Side-chain substitutions in a minibinder against a Thermoplasmatales WLM domain-containing protein

The binder covers a largely hydrophobic surface on a WLM domain-containing protein from Thermoplasmatales, where an exposed strand edge runs beside a pocket lined by helices. The binder is a 68-residue minibinder. All structures and effects on binding described here come from computation, and none has been measured.

Target sequence: MDSEITIMGKKLTVIKSERKRPKQSGNILYIPVSFDEHALKEYLRMRLRRIIKSEFSKLSSSGKFFLVGEINFEIVRNFRDKSIISMLKGSTILVREDTIKLSRVDIREILIHELAHIFSSHHDEKFLMAMRYIGGKQRRLPIQL

Starting binder sequence: MKILVMIIVDDDGRLHIQKKSPDGRRRSREKEANKEEVERVIKEAKKIKDKDEDDEEIFYKLTNIIKR

This is the structural model for those sequences.
């Protein structure tokens, strides 16, 4: 089990504790002594899903776009192409689990990018227009891990 | 899964209504719209509950609010 992990750009020391549930305090992540690597991974996936939903909620409340329909989020271990970190498939945004390491802003940029794929499967004029208005003026270049 | 419809209001006063079907087919409509027309489209979009609405009817309902 790793003694260090990164969550939203911040390195945390992992320490086993008497707690029944994980707790982050400063630069320390306390986990139950009963946690194995699988339990820690599931916790990190749950954290990532919560971050994604929070950032999507913020984007949705911006007033610059309105979405009708239900978009779903899934956390995946890997894509066949290992350079891919996210994908819009149908009405589901798939996000690679190690994106938990990225900053909140970078995770937001992933969401903006995938939402813009509603307009076009290519990075064409429609896609770029959508990127501009979904994210506003503070967009970043695609993220590499 | 369900159809996605996204509505964007650009800085030039155009309303972009984009549909994406679960099979990946895309359809778009652009209409010039004043502030009141945009508000009407968004207001109607917020009323749409996904239970009984046909995917194509949602797109046509929203695009036909502005009759120009």
């Amino acid at each position: 089990m790793d003694s260090e992990i990164t969550i939203m750009g911040k390195k945390l020391t992992v320490i086993k504790s008497e707690r029944k549930r994980p707790k982050q305090s400063g630069n320390i992540l306390y986990i139950p002594v009963s946690f194995d690597e699988h339990a820690l991974k599931e916790y990190l996936r749950m954290r990532l899903r919560r971050i994604i939903k929070s950032e999507f909620s913020k984007l949705s409340s911006s007033g610059k776009f309105f979405l009708v329909g239900e978009i779903n989020f899934e956390i995946v271990r890997n894509f066949r192409d290992k350079s891919i970190i996210s994908m819009l498939k149908g009405s589901t945004i798939l996000v690679r689990e190690d994106t938990i390491k990225l900053s909140r802003v970078d995770i937001r940029e992933i969401l903006i990018h995938e939402l813009a794929h509603i307009f076009s499967s290519h990075h064409d004029e429609k896609f770029l227009m959508a990127m501009r208005y979904i994210g506003g003026k503070q967009r970043r270049l695609p993220i590499q891990l | 899964m369900k159809i996605l419809v996204m509505i964007i209001v650009d800085d030039d006063g155009r309303l972009h209504i984009q549909k994406k079907s679960p099979d990946g087919r895309r359809r778009s409509r652009e209409k010039e719209a004043n502030k009141e027309e945009v508000e009407r489209v968004i207001k109607e979009a917020k009323k749409i509950k996904d239970k009984d609405e046909d995917d194509e009817e949602i797109f046509y309902k929203l695009t036909n609010i502005i009759k120009r």

In the starting model, the binder's first strand pairs with the target's strand edge, with backbone hydrogen bonds from binder V5 and I7 to target V68 and F66. Each trial modifies the best design so far, called the parent sequence.

Trial 1 changes M to L at position 6, in the first strand, and Q to N at position 18, in the second. M6 sits among target F65, L67, L115, I118, F119 and I134, while Q18 lies against target I118 and F119. Edited this way, the binder is predicted to bind more strongly, and the variant becomes the parent sequence. L6 keeps the pocket contacts except L67, and N18 keeps F119. The less flexible leucine may fill the pocket at a lower entropic cost, but neither substitution can be credited alone.

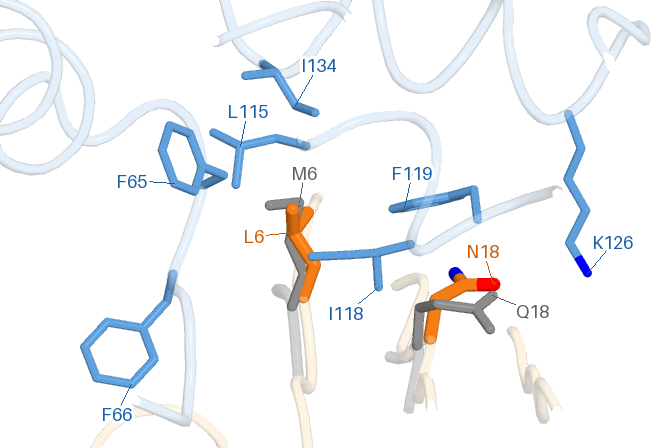
M to L at position 6 and Q to N at position 18, with old side chains gray, new ones orange, and target residues including F65, I118 and F119 blue. Each close-up shows one of several predicted models, with close polar atoms joined by dashes; the description keeps to bonds found in a majority of the models.

Trial 2 changes R to N at position 26, in the third strand. R26 hydrogen-bonds to the backbone of target H117 and rests on S120 and S121. The variant is expected to lose much of its affinity. N26 hydrogen-bonds to target S121 instead, which suggests that a short, neutral amide cannot replace arginine's reach to the end of the target helix.

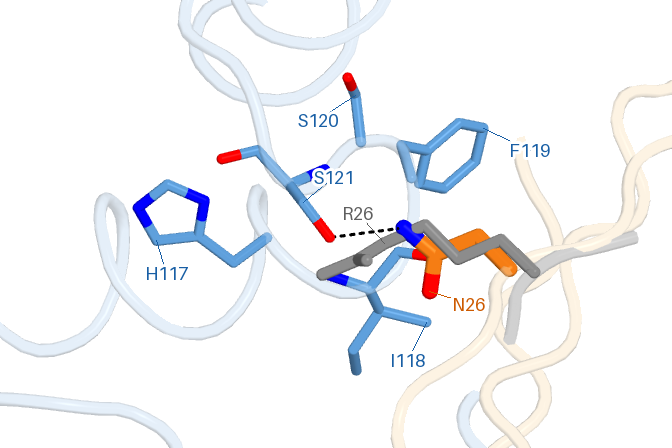
R to N at position 26, beside target H117, S120 and S121.

Trial 3 changes D to Q at position 10, in the first strand, and K to E at position 46, in the first helix. D10 touches target Y133, and K46 touches target F66. The pair amounts to a large predicted downgrade to binding. Both new residues keep those partners, although binder D11 loses a hydrogen bond to target Y133. Altered charge at either site could be responsible.

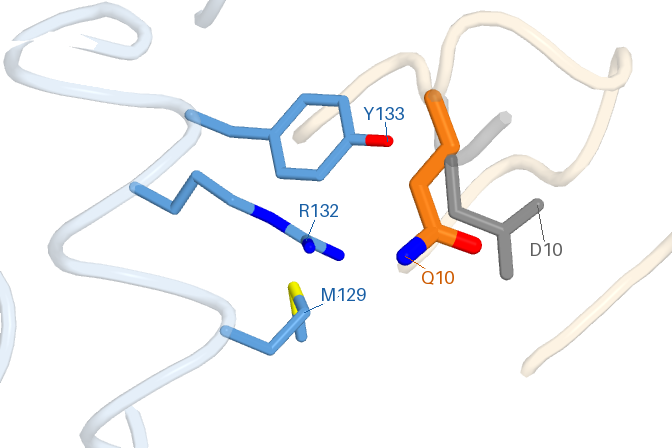
D to Q at position 10, with target M129, R132 and Y133.

Trial 4 changes K to F at position 49, a first-helix site that only grazes target F66 and L67. In this variant, modelled recognition of the target is far poorer than in the parent sequence. F49 settles against target V68 and G69, while binder L6, I7 and I8 lose their packing with target L115, F66 and F65, respectively. The bulky ring may gain its contacts by unseating the first strand.

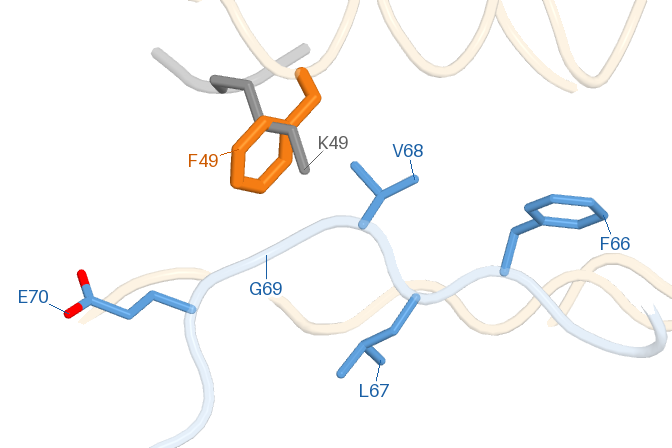
K to F at position 49, alongside target F66 through E70.

Trial 5 changes V to R at position 5, where valine both pairs with the backbone of target V68 and nestles against it. Taken on its own, the substitution appears to disfavor predicted binding strongly. The variant cannot be placed reliably on the target, so its contacts are unknown. A long, charged side chain probably suits this nonpolar strand junction poorly.

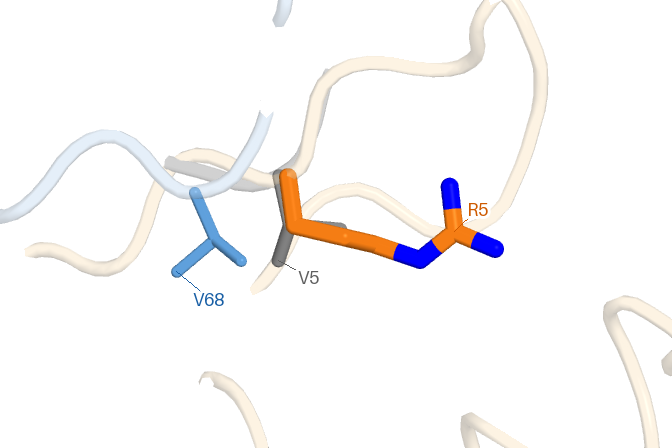
V to R at position 5, next to target V68.

Trial 6 changes I to V at position 3 and I to A at position 7. I3, in a loop, brushes target V68 and G69, whereas I7 meets target F66 through both backbone and side chain. With these substitutions, the binder is predicted to bind far less strongly. No dependable binding arrangement emerges. Lost packing against F66 is a plausible cause, though position 3 may contribute.

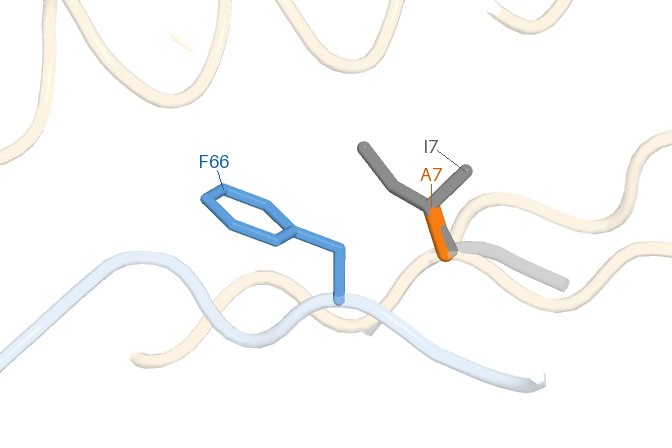
I to A at position 7, next to target F66.

Trial 7 changes D to F at position 10 and R to H at position 26. D10 lies against target Y133, and R26 engages target H117, S120 and S121. The variant is expected to suffer a large loss of affinity. Its position on the target is uncertain. Histidine, like asparagine, may be too short at position 26, but its effect cannot be separated from that of the phenylalanine.

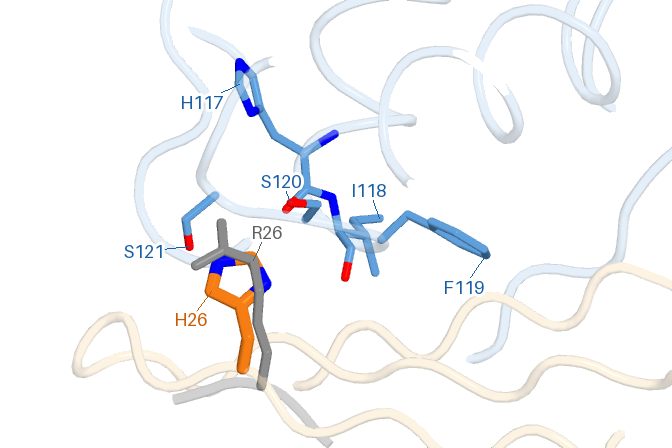
R to H at position 26, with target H117 through S121.

Trial 8 changes K to Y at position 2 and D to N at position 11, both in loops. K2 hardly reaches target S91, while D11 forms a salt bridge with target R132 and hydrogen bonds with Y133. Together they represent a steep downgrade to computed binding. Y2 picks up target E70. N11 keeps its packing and backbone bond to Y133 but loses the side-chain bond and the salt bridge. The missing carboxylate is a likely cause, although it is not tested alone.

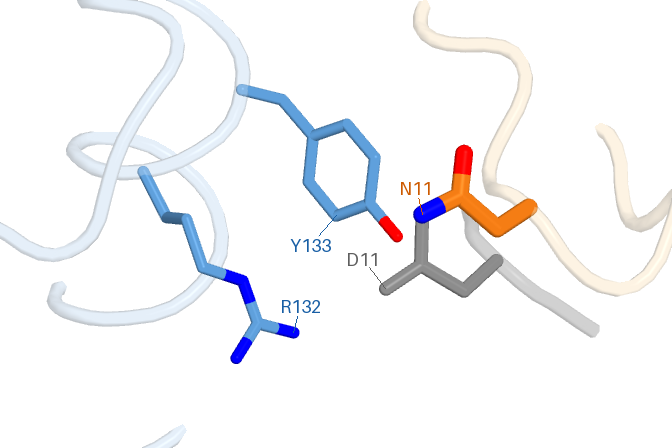
D to N at position 11, with target R132 and Y133.

Trial 9 changes D to L at position 10, again at the contact with target Y133. Predicted recognition of the target is far poorer than in the parent sequence, and no well-defined complex results. This single substitution shows that the position matters in its own right. Aspartate may complement nearby target R132 or stabilize the adjoining binder loop, though its contacts establish neither role.

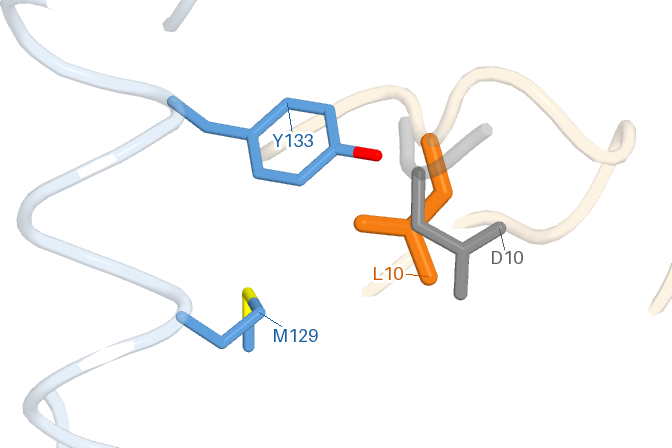
D to L at position 10, near target M129 and Y133.

Trial 10 changes I to M at position 7, the strand partner of target F66. By itself, this substitution appears about neutral for predicted binding, and it is not carried forward. M7 preserves both the backbone bond and the packing with F66, so its flexible hydrophobic chain seems an adequate stand-in.

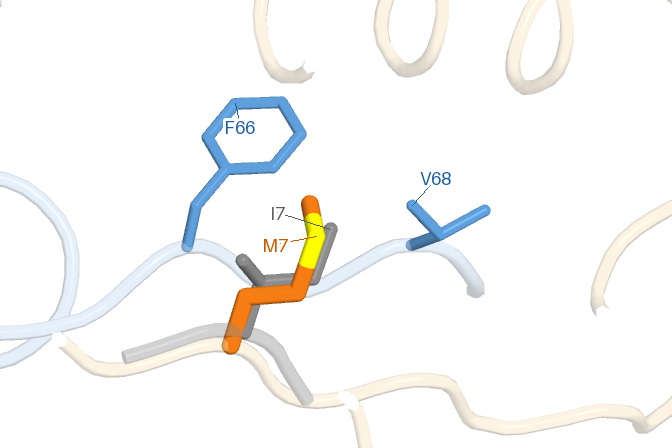
I to M at position 7, with target F66 and V68.

Trial 11 changes I to L at position 7, at the same contact with target F66. If edited this way, the binder is expected to bind less strongly. L7 makes the same contacts as methionine, so these do not explain the difference. Leucine's branching may fit the ring less comfortably than isoleucine's shape or methionine's adaptable chain.

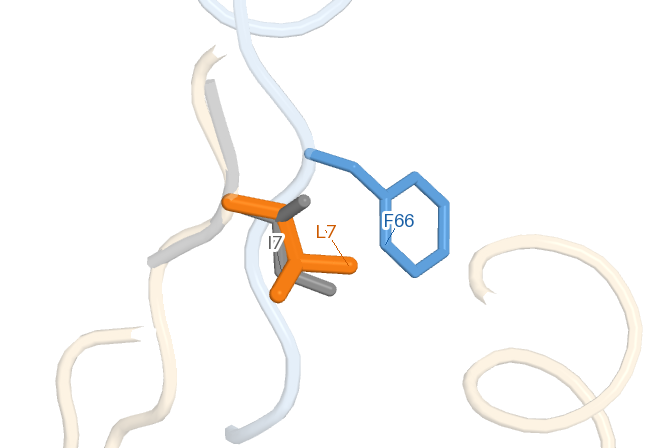
I to L at position 7, beside target F66.

Trial 12 changes I to K at position 7 and D to V at position 10, which touch target F66 and Y133, respectively. The variant is predicted to lose a great deal of affinity. No reliable contacts can be assigned. It adds charge at a hydrophobic site and removes the sensitive aspartate, and either change could account for the loss.

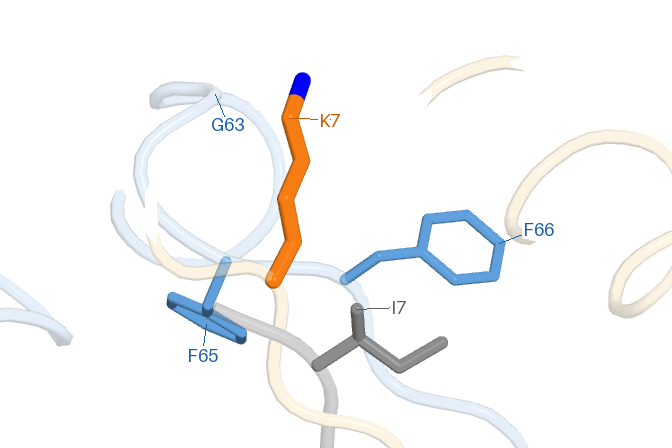
I to K at position 7, with the variant laid onto the earlier design's pose near target G63, F65 and F66.

Trial 13 changes G to L at position 13, a second-strand site with no lasting target contact. The substitution is a predicted upgrade to binding and enters the parent sequence. L13 reaches target P142. Binder V9 also gains target L145, and binder K35 and V38 gain target I143, while binder I48 leaves target V68. The benefit plausibly comes from extending the interface onto the target's C-terminal loop.

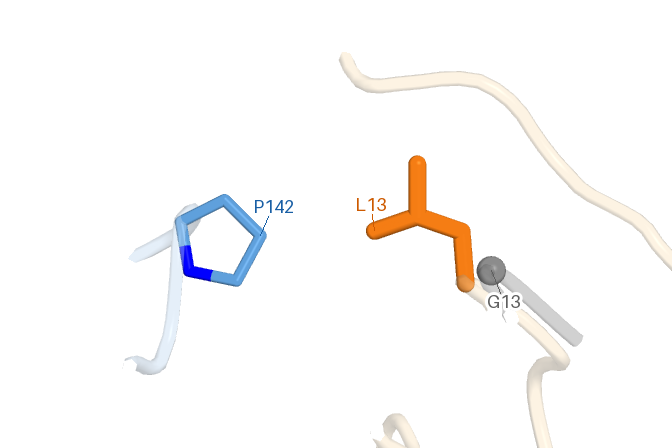
G to L at position 13, with target P142.

Trial 14 changes K to M at position 49. In the current parent sequence, K49 lies against target F66 and hydrogen-bonds to the backbone of L67. Modelled recognition is far poorer in the variant. M49 touches target V68 instead, and binder L6 and V9 lose target L115 and L145. As with phenylalanine, a nonpolar side chain here seems to be drawn toward V68 at the expense of the first strand's fit.

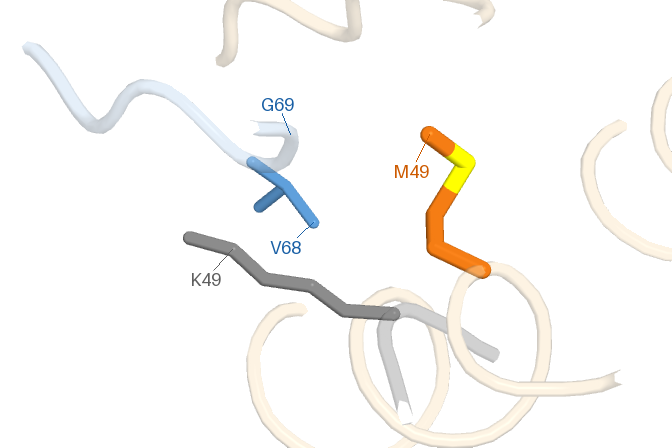
K to M at position 49, with the old binder laid onto the new pose near target V68 and G69.

Trial 15 changes I to V at position 8 and K to L at position 20. I8, in the first strand, contacts target F119 and Y133. K20, in the second, contacts target L88 and I118 and hydrogen-bonds to the G90 backbone. Taken together, the substitutions appear roughly neutral for predicted binding and are not kept. Both retain their packing partners, and V8 adds target F65. The G90 bond and contacts with target L115, P142 and L145 disappear, so they may be dispensable or offset by the new packing.

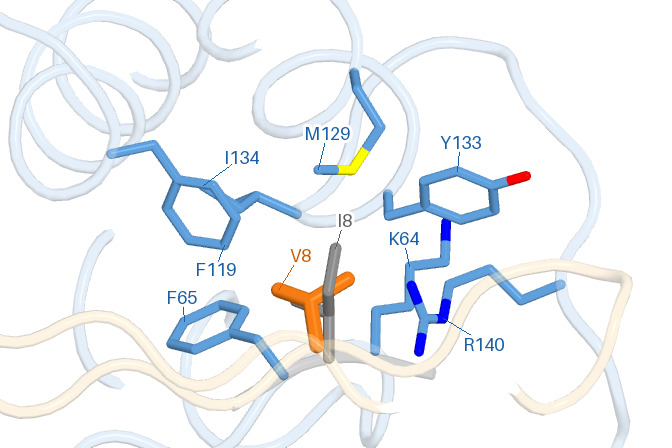
I to V at position 8, among target residues including F65, F119 and Y133.

Trial 16 changes K to V at position 35, where the first helix meets target I143. The edited binder is predicted to bind about as strongly, and the parent sequence stays unchanged. V35 still touches I143, suggesting that this contact needs no charge. Binder V9 gains target L141, while binder L13 again loses target P142, so that particular contact may not be essential.

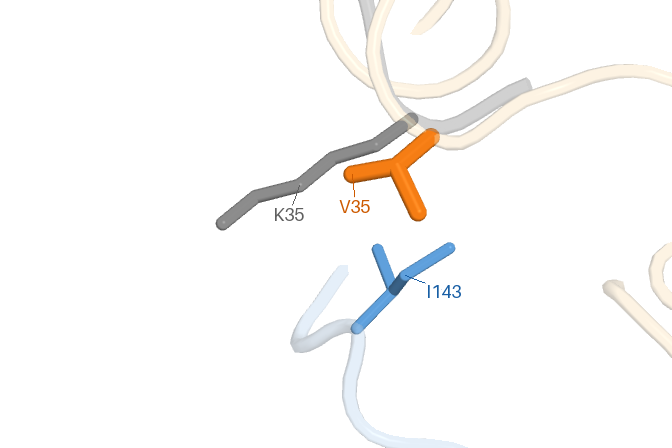
K to V at position 35, next to target I143.

The best design is that of trial 13, which carries M to L at position 6, G to L at position 13 and Q to N at position 18. Its interface is modelled with confidence, and its predicted binding is far better than that of the starting design.

Final binder sequence: MKILVLIIVDDDLRLHINKKSPDGRRRSREKEANKEEVERVIKEAKKIKDKDEDDEEIFYKLTNIIKR

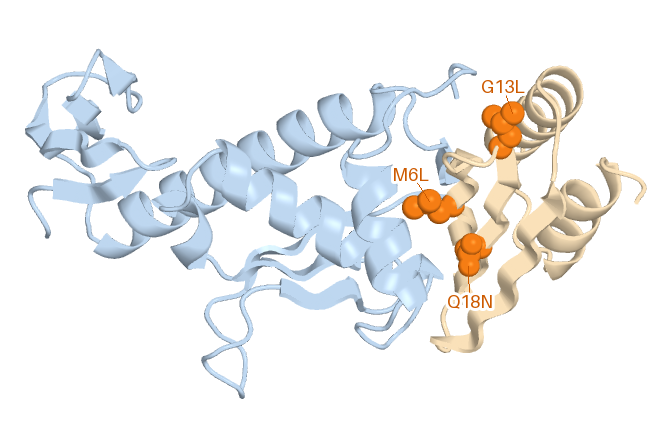
The final complex, with the target pale blue, the binder pale orange and side chains that differ from the start as orange spheres.

The predictions favor a binder strand that pairs with target F66 and V68 and presents hydrophobic side chains from position 4 through position 8. That means valine at 5, leucine in the pocket at 6 (tested only together with N18), and isoleucine or methionine in preference to leucine at 7. They also favor leucine at 13, which accompanies wider coverage of the target's C-terminal loop. Around this core, they favor keeping binder D10 and probably D11 beside target Y133, the long R26 at the backbone of target H117, and K49 at the strand edge. Valine at 35 is tolerated, as is valine at 8 paired with leucine at 20. The predictions argue against arginine at 5, a short side chain at 26, and hydrophobic replacements at 10 or 49.